Designing a minibinder against the immunity protein Imm1

The target is the immunity protein Imm1 from Micromonosporaceae, possibly represented here by a single domain.

Target sequence: MTLWLCDYHGHPYALSDPEEAGRRFDEQVRAVMPHGGRGQTLTVGPAGQPVLRVDVDIDADRAAVRWLPDNSYATTPEAADTGITVYESADVGLVEIPTALVGLDTATARGLVMEYVATAQRPAGVSWIRQA

The starting design is a helical minibinder of 93 residues: SEELYNRYVEIFFRMIPWEHVSRHEKLLEIWEEFRDNGRVSNARRKVREIAEVVRRDPEIRRHLEKERDQSKKHGNEEYVEAAEEILRLVGGQ

The site includes a target strand and its adjoining loop, from Y8 to Y13, a second loop from A31 to G36, and a patch around Y87 and A90. All structures and outcomes below are computed predictions that have not been verified by experiment. Each trial changes binder residues in the best design so far and is compared with that design.

Trial 1. P17L+H74Q is predicted to make binding much weaker. Originally, P17 rests against target H9 from a loop, and H74 in helix 5 lies against target H35. The variant has no reliable modelled placement. Losing the proline's rigidity or the histidine's ring could be responsible, but the trial cannot separate them.

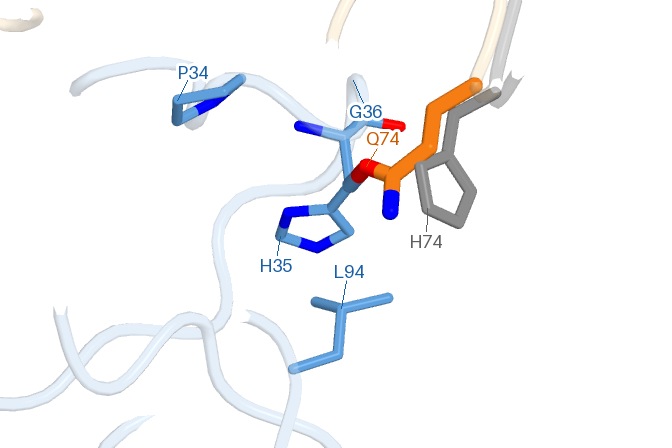
H74Q near target P34, H35, G36 and L94, with the old side chain gray, the new one orange and target residues blue. Here and below, any dashes link polar atoms that lie close in one sampled model; the text goes by what most predictions agree on, which may be fewer bonds.

Trial 2. The Y79V variant is a much weaker binder in the model. Y79, in helix 6, hydrogen-bonds to the backbone of target V32 and covers target M33 and P34. Valine has neither the hydroxyl nor the broad ring, and the complex becomes uncertain.

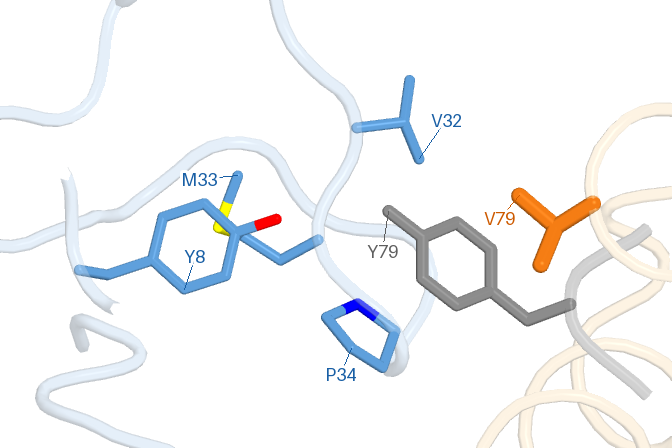
Y79V near target V32, M33 and P34.

Trial 3. Built from the starting design, F13M+R14L is the weaker predicted binder. Both positions lie in helix 1 and hydrogen-bond through their backbones, F13 to target H11 and R14 to target Y8 and H9. R14 also touches target A31. The new residues have the same backbone groups, yet no dependable arrangement emerges, suggesting that at least one original side chain matters.

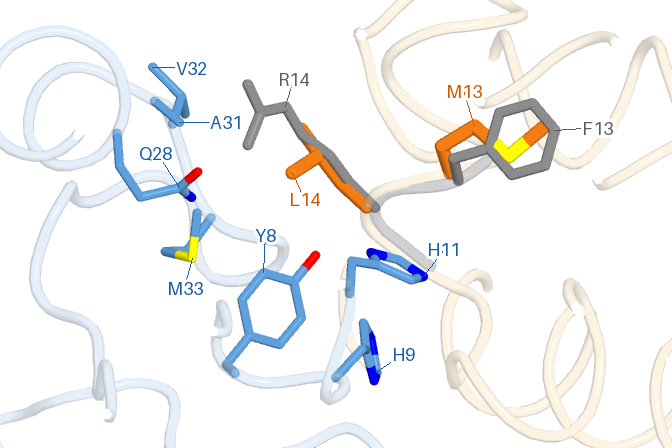
F13M+R14L near target Y8, H9, H11 and A31.

Trial 4. If the binder receives R14Q+K66R, it is expected to bind far less strongly. Besides shortening and neutralizing R14, this replaces the helix 5 lysine that hydrogen-bonds to the backbone of target A90. The model cannot place the variant with confidence, and either change could be at fault.

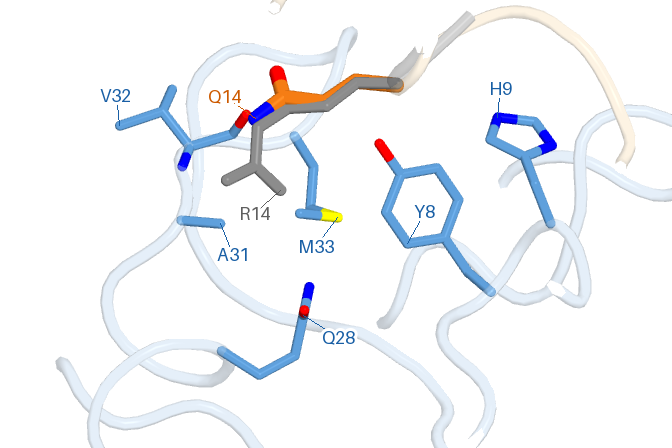
R14Q near target Y8, H9 and A31.

Trial 5. With H63F in place, predicted binding is about the same. H63, in helix 5, only grazes target A90 and D91. Phenylalanine settles against target A90, and binder Y79 adds packing on target V32, but this extra nonpolar contact brings no clear benefit.

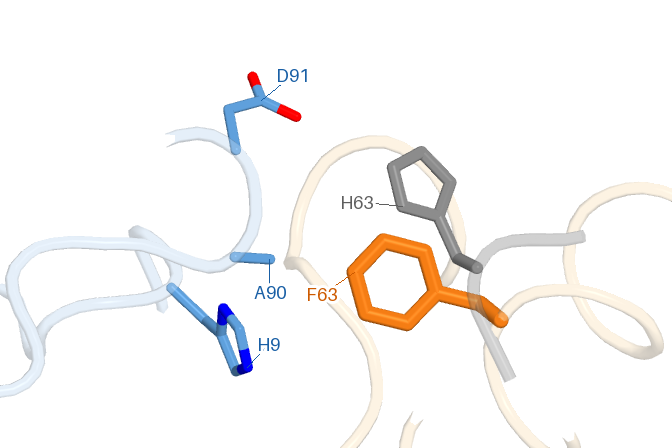
H63F near target H9, A90 and D91.

Trial 6. On this prediction, Y79F would make little difference to binding. Removing the hydroxyl removes the hydrogen bond to target V32, while the ring packs against target V32, M33 and P34. Set beside the valine result, this suggests that the ring is what counts.

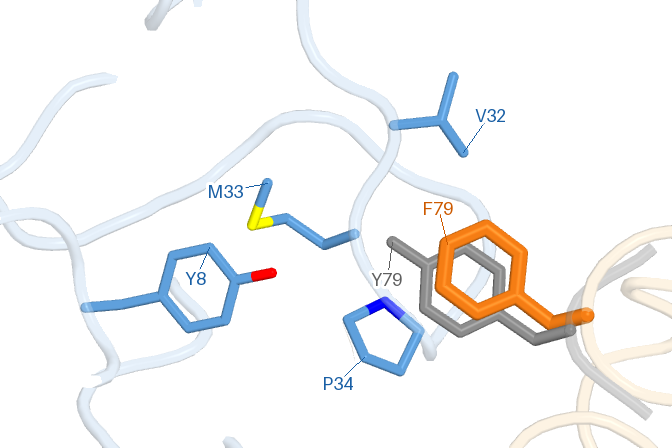
Y79F near target V32, M33 and P34.

Trial 7. The single change R14Q gives a much weaker predicted binder. Glutamine could in principle keep the backbone bonds to target Y8 and H9, but the binder no longer finds a convincing position. This change alone could account for trial 4, and arginine's length or charge seems important.

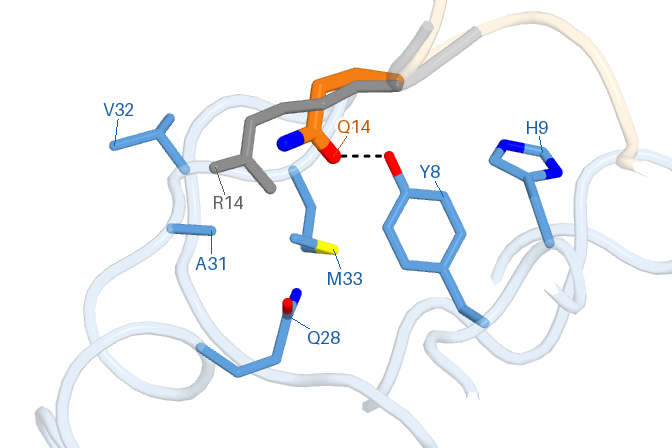
R14Q near target Y8, H9, Q28 and A31.

Trial 8. Y79S, made in the same parent, is computed to be the weaker binder. Serine has a hydroxyl but is probably too short to reach target V32 or cover target M33 and P34. Its placement is uncertain, and the result again points to the ring.

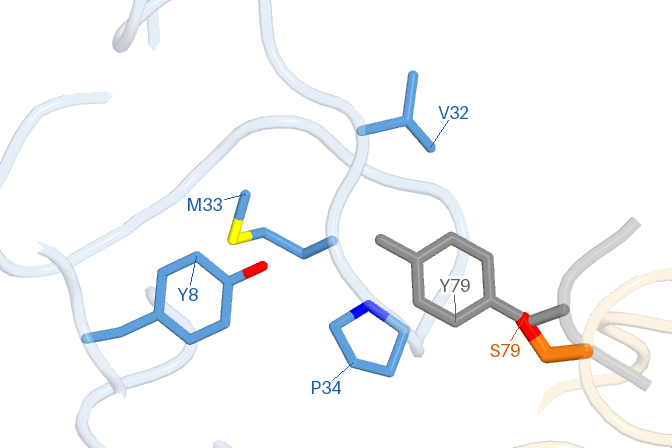
Y79S near target V32, M33 and P34.

Trial 9. If I16T is introduced, the design should bind about as strongly, according to the model. This loop residue hydrogen-bonds to target H11 through its backbone, and threonine does likewise. The side chain apparently contributes little.

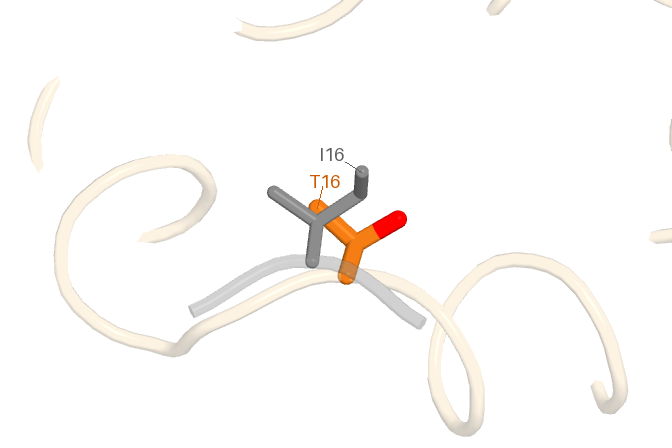
I16T, with no target residue close enough to be drawn.

Trial 10. With I16M+H63Y, computed binding stays about level. Methionine keeps the backbone bond to target H11. Where H63 skims target A90 and D91, tyrosine skims target H9, Y87 and A90. Both positions again appear tolerant.

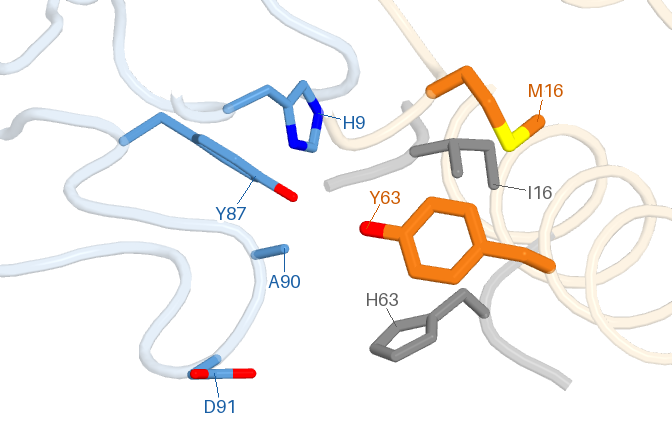
I16M+H63Y, with target H9, Y87, A90 and D91.

Trial 11. The prediction for R14Q+N76E is much weaker binding. N76, in the loop after helix 5, hydrogen-bonds to the backbone of target M33 and P34. Glutamate cannot donate such bonds, and the variant has no trustworthy placement. However, R14Q alone is already very costly, so the effect of N76E remains unknown.

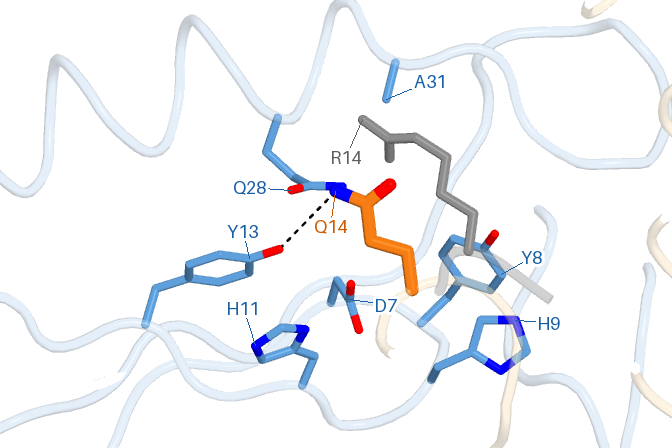
R14Q near target Y8, H9, H11 and A31.

Trial 12. E67Q+Y79A yields a far weaker binder in the model. E67, in helix 5, hydrogen-bonds to target Y87, and Y79 supplies the ring over target M33 and P34. The new contacts cannot be read reliably. Given the valine and serine results, losing the ring is the likelier cause, although E67Q may contribute.

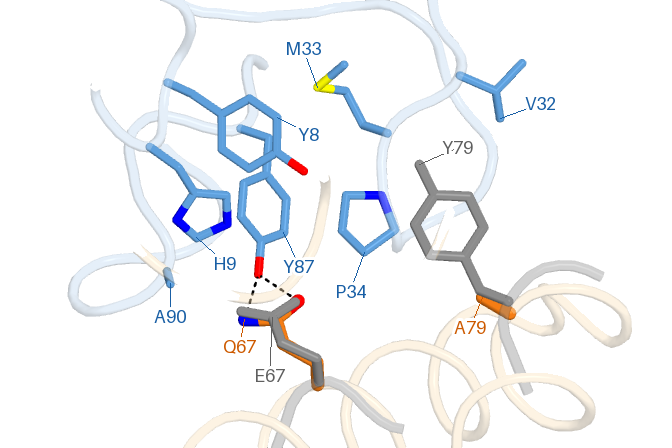
E67Q+Y79A near target V32, M33, P34 and Y87.

Trial 13. The W18Y+H74Y variant is a stronger predicted binder than its parent, and both changes are carried forward. In helix 2, Y18 preserves the tryptophan's backbone-to-backbone bond with target H9 and its packing on target G10, H11 and P12. Y74 keeps the contact with target H35 and also reaches target L94, while binder K66 loses its bond to target A90. The longer reach of Y74 is a plausible explanation, but neither change is tested alone.

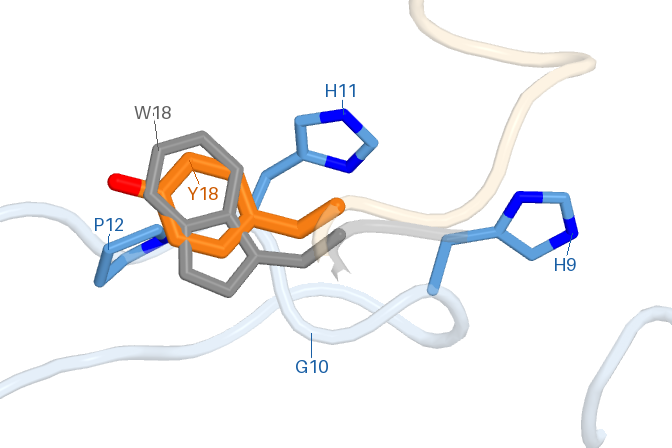
W18Y near target H9, G10, H11 and P12.

Trial 14. If E67M is added, the design is expected to bind more strongly, and this change is kept too. The glutamate's hydrogen bond to target Y87 gives way to methionine packing on target P34. A flexible nonpolar chain probably suits the proline ring and avoids burying a charge. Elsewhere in the binder, F13 and V21 now lean on target H11, K66 regains its bond to target A90, and P17 leaves target H9.

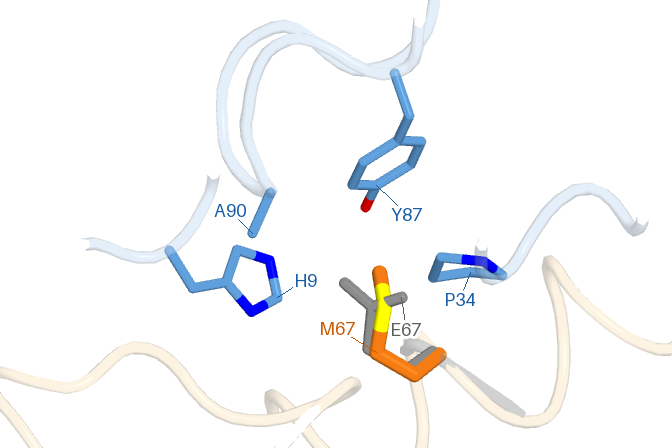
E67M near target H9, P34, Y87 and A90.

Trial 15. With Y74K+N76D, modelled binding is much weaker than for the best design so far. Lysine removes the ring lying on target H35 and L94. Aspartate removes the donor group with which N76, nestled against target G36, bonds to the backbone of target M33 and P34. Either loss could explain why no clear binding arrangement remains.

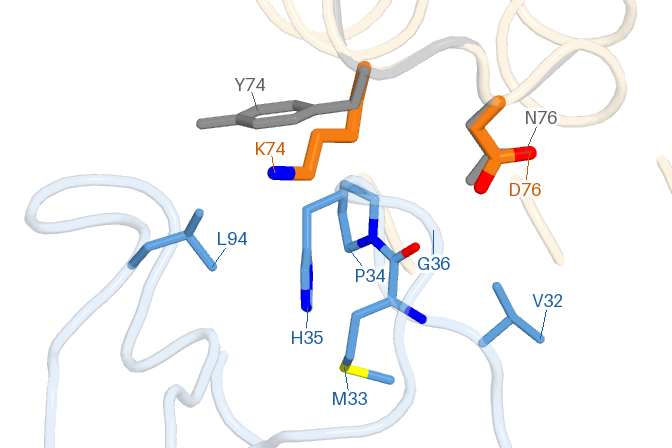
Y74K+N76D, laid onto the earlier design's pose, near target M33, P34, H35, G36 and L94.

Trial 16. On this prediction, Q70F would make binding stronger, and it joins the best design so far. Q70, in helix 5, merely brushes target Y87, whereas phenylalanine packs against target P34, H35, Y87 and L94. It seems to fill a space lined by rings and nonpolar groups. Binder S71 recovers its hydrogen bond to the backbone of target P34, while binder V21 slips off target H11.

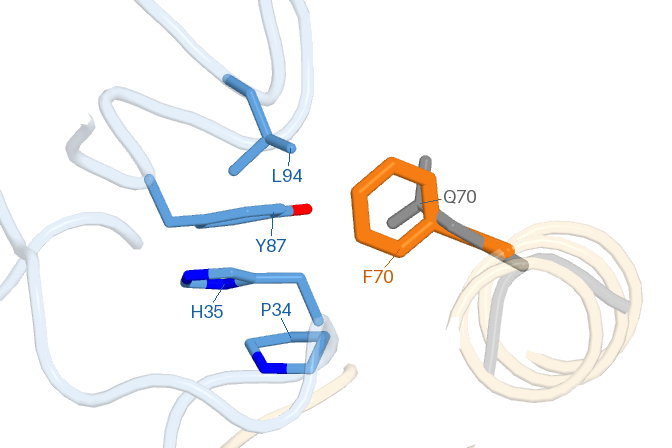
Q70F among target P34, H35, Y87 and L94.

Trial 17. N42L gives an about equally effective binder in the model. Neither residue at this loop position makes lasting contact with the target. Binder K66 loses its bond to target A90 with no evident cost, suggesting that this bond is dispensable.

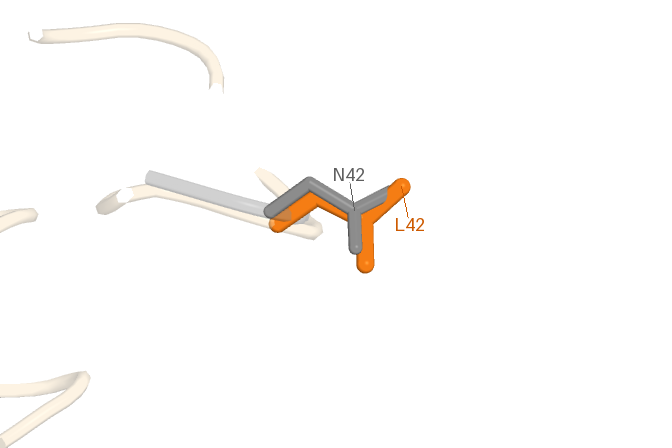
N42L, with no target residue near enough to be drawn.

Trial 18. Built from the best design so far, R14Y is the weaker predicted binder. Tyrosine keeps the backbone bonds to target Y8 and H9 and adds packing on target A31, so the contacts do not explain the decline. As with glutamine, the lost positive charge may matter.

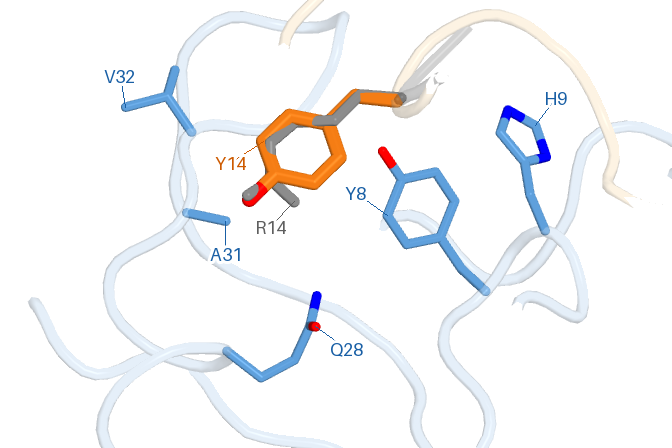
R14Y near target Y8, H9, Q28 and A31.

Trial 19. If M15L+F34Y is introduced, binding is expected to stay about as strong. In helix 1, M15 only just reaches target H9, while leucine packs on target P34. Position 34, in helix 3, has no persistent target contact with either ring. Binder M67 gains contact with target Y87 and binder Y79 loses contact with target M33, so the shifts may offset each other.

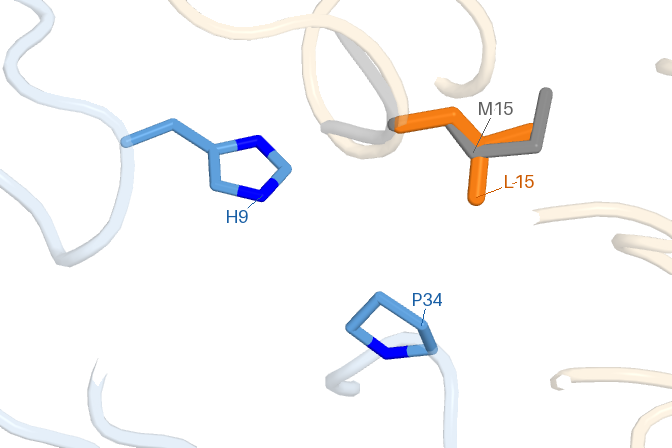
M15L near target H9 and P34.

The best design overall is that of trial 16, carrying W18Y+E67M+Q70F+H74Y. It has a confidently modelled interface and is predicted to bind much more strongly than the starting design.

Final sequence: SEELYNRYVEIFFRMIPYEHVSRHEKLLEIWEEFRDNGRVSNARRKVREIAEVVRRDPEIRRHLEKMRDFSKKYGNEEYVEAAEEILRLVGGQ

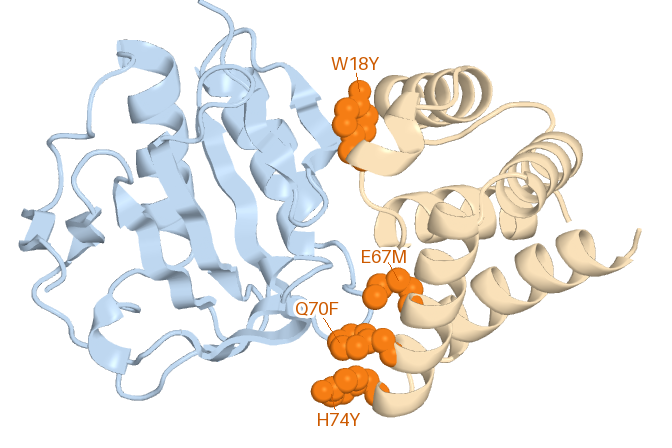
The final complex, with the target pale blue, the binder pale orange and the side chains that differ from the start as orange spheres.

Along the target's Y8 to Y13 stretch, the predictions favor backbone hydrogen bonds from binder positions 13, 14, 16 and 18, with an aromatic ring at 18 lying over target G10, H11 and P12. Binder W31 and R35 also pack here, though neither is varied. Arginine is preferred at 14, even though its hydrogen bonds use the backbone.

Around target P34, the predictions favor nonpolar and aromatic coverage: methionine at binder position 67, phenylalanine at 70, and tyrosine or phenylalanine at 79. Tyrosine at 74 extends this surface to target H35 and L94, although its benefit is seen only together with W18Y. Binder S71 and N76 supply hydrogen bonds to the backbone of the same target loop.

The changes tried at binder positions 16, 42 and 63 make little predicted difference. The ones to avoid, on these predictions, are replacing R14, shrinking the ring at 79, and putting charged residues at 74 and 76 together.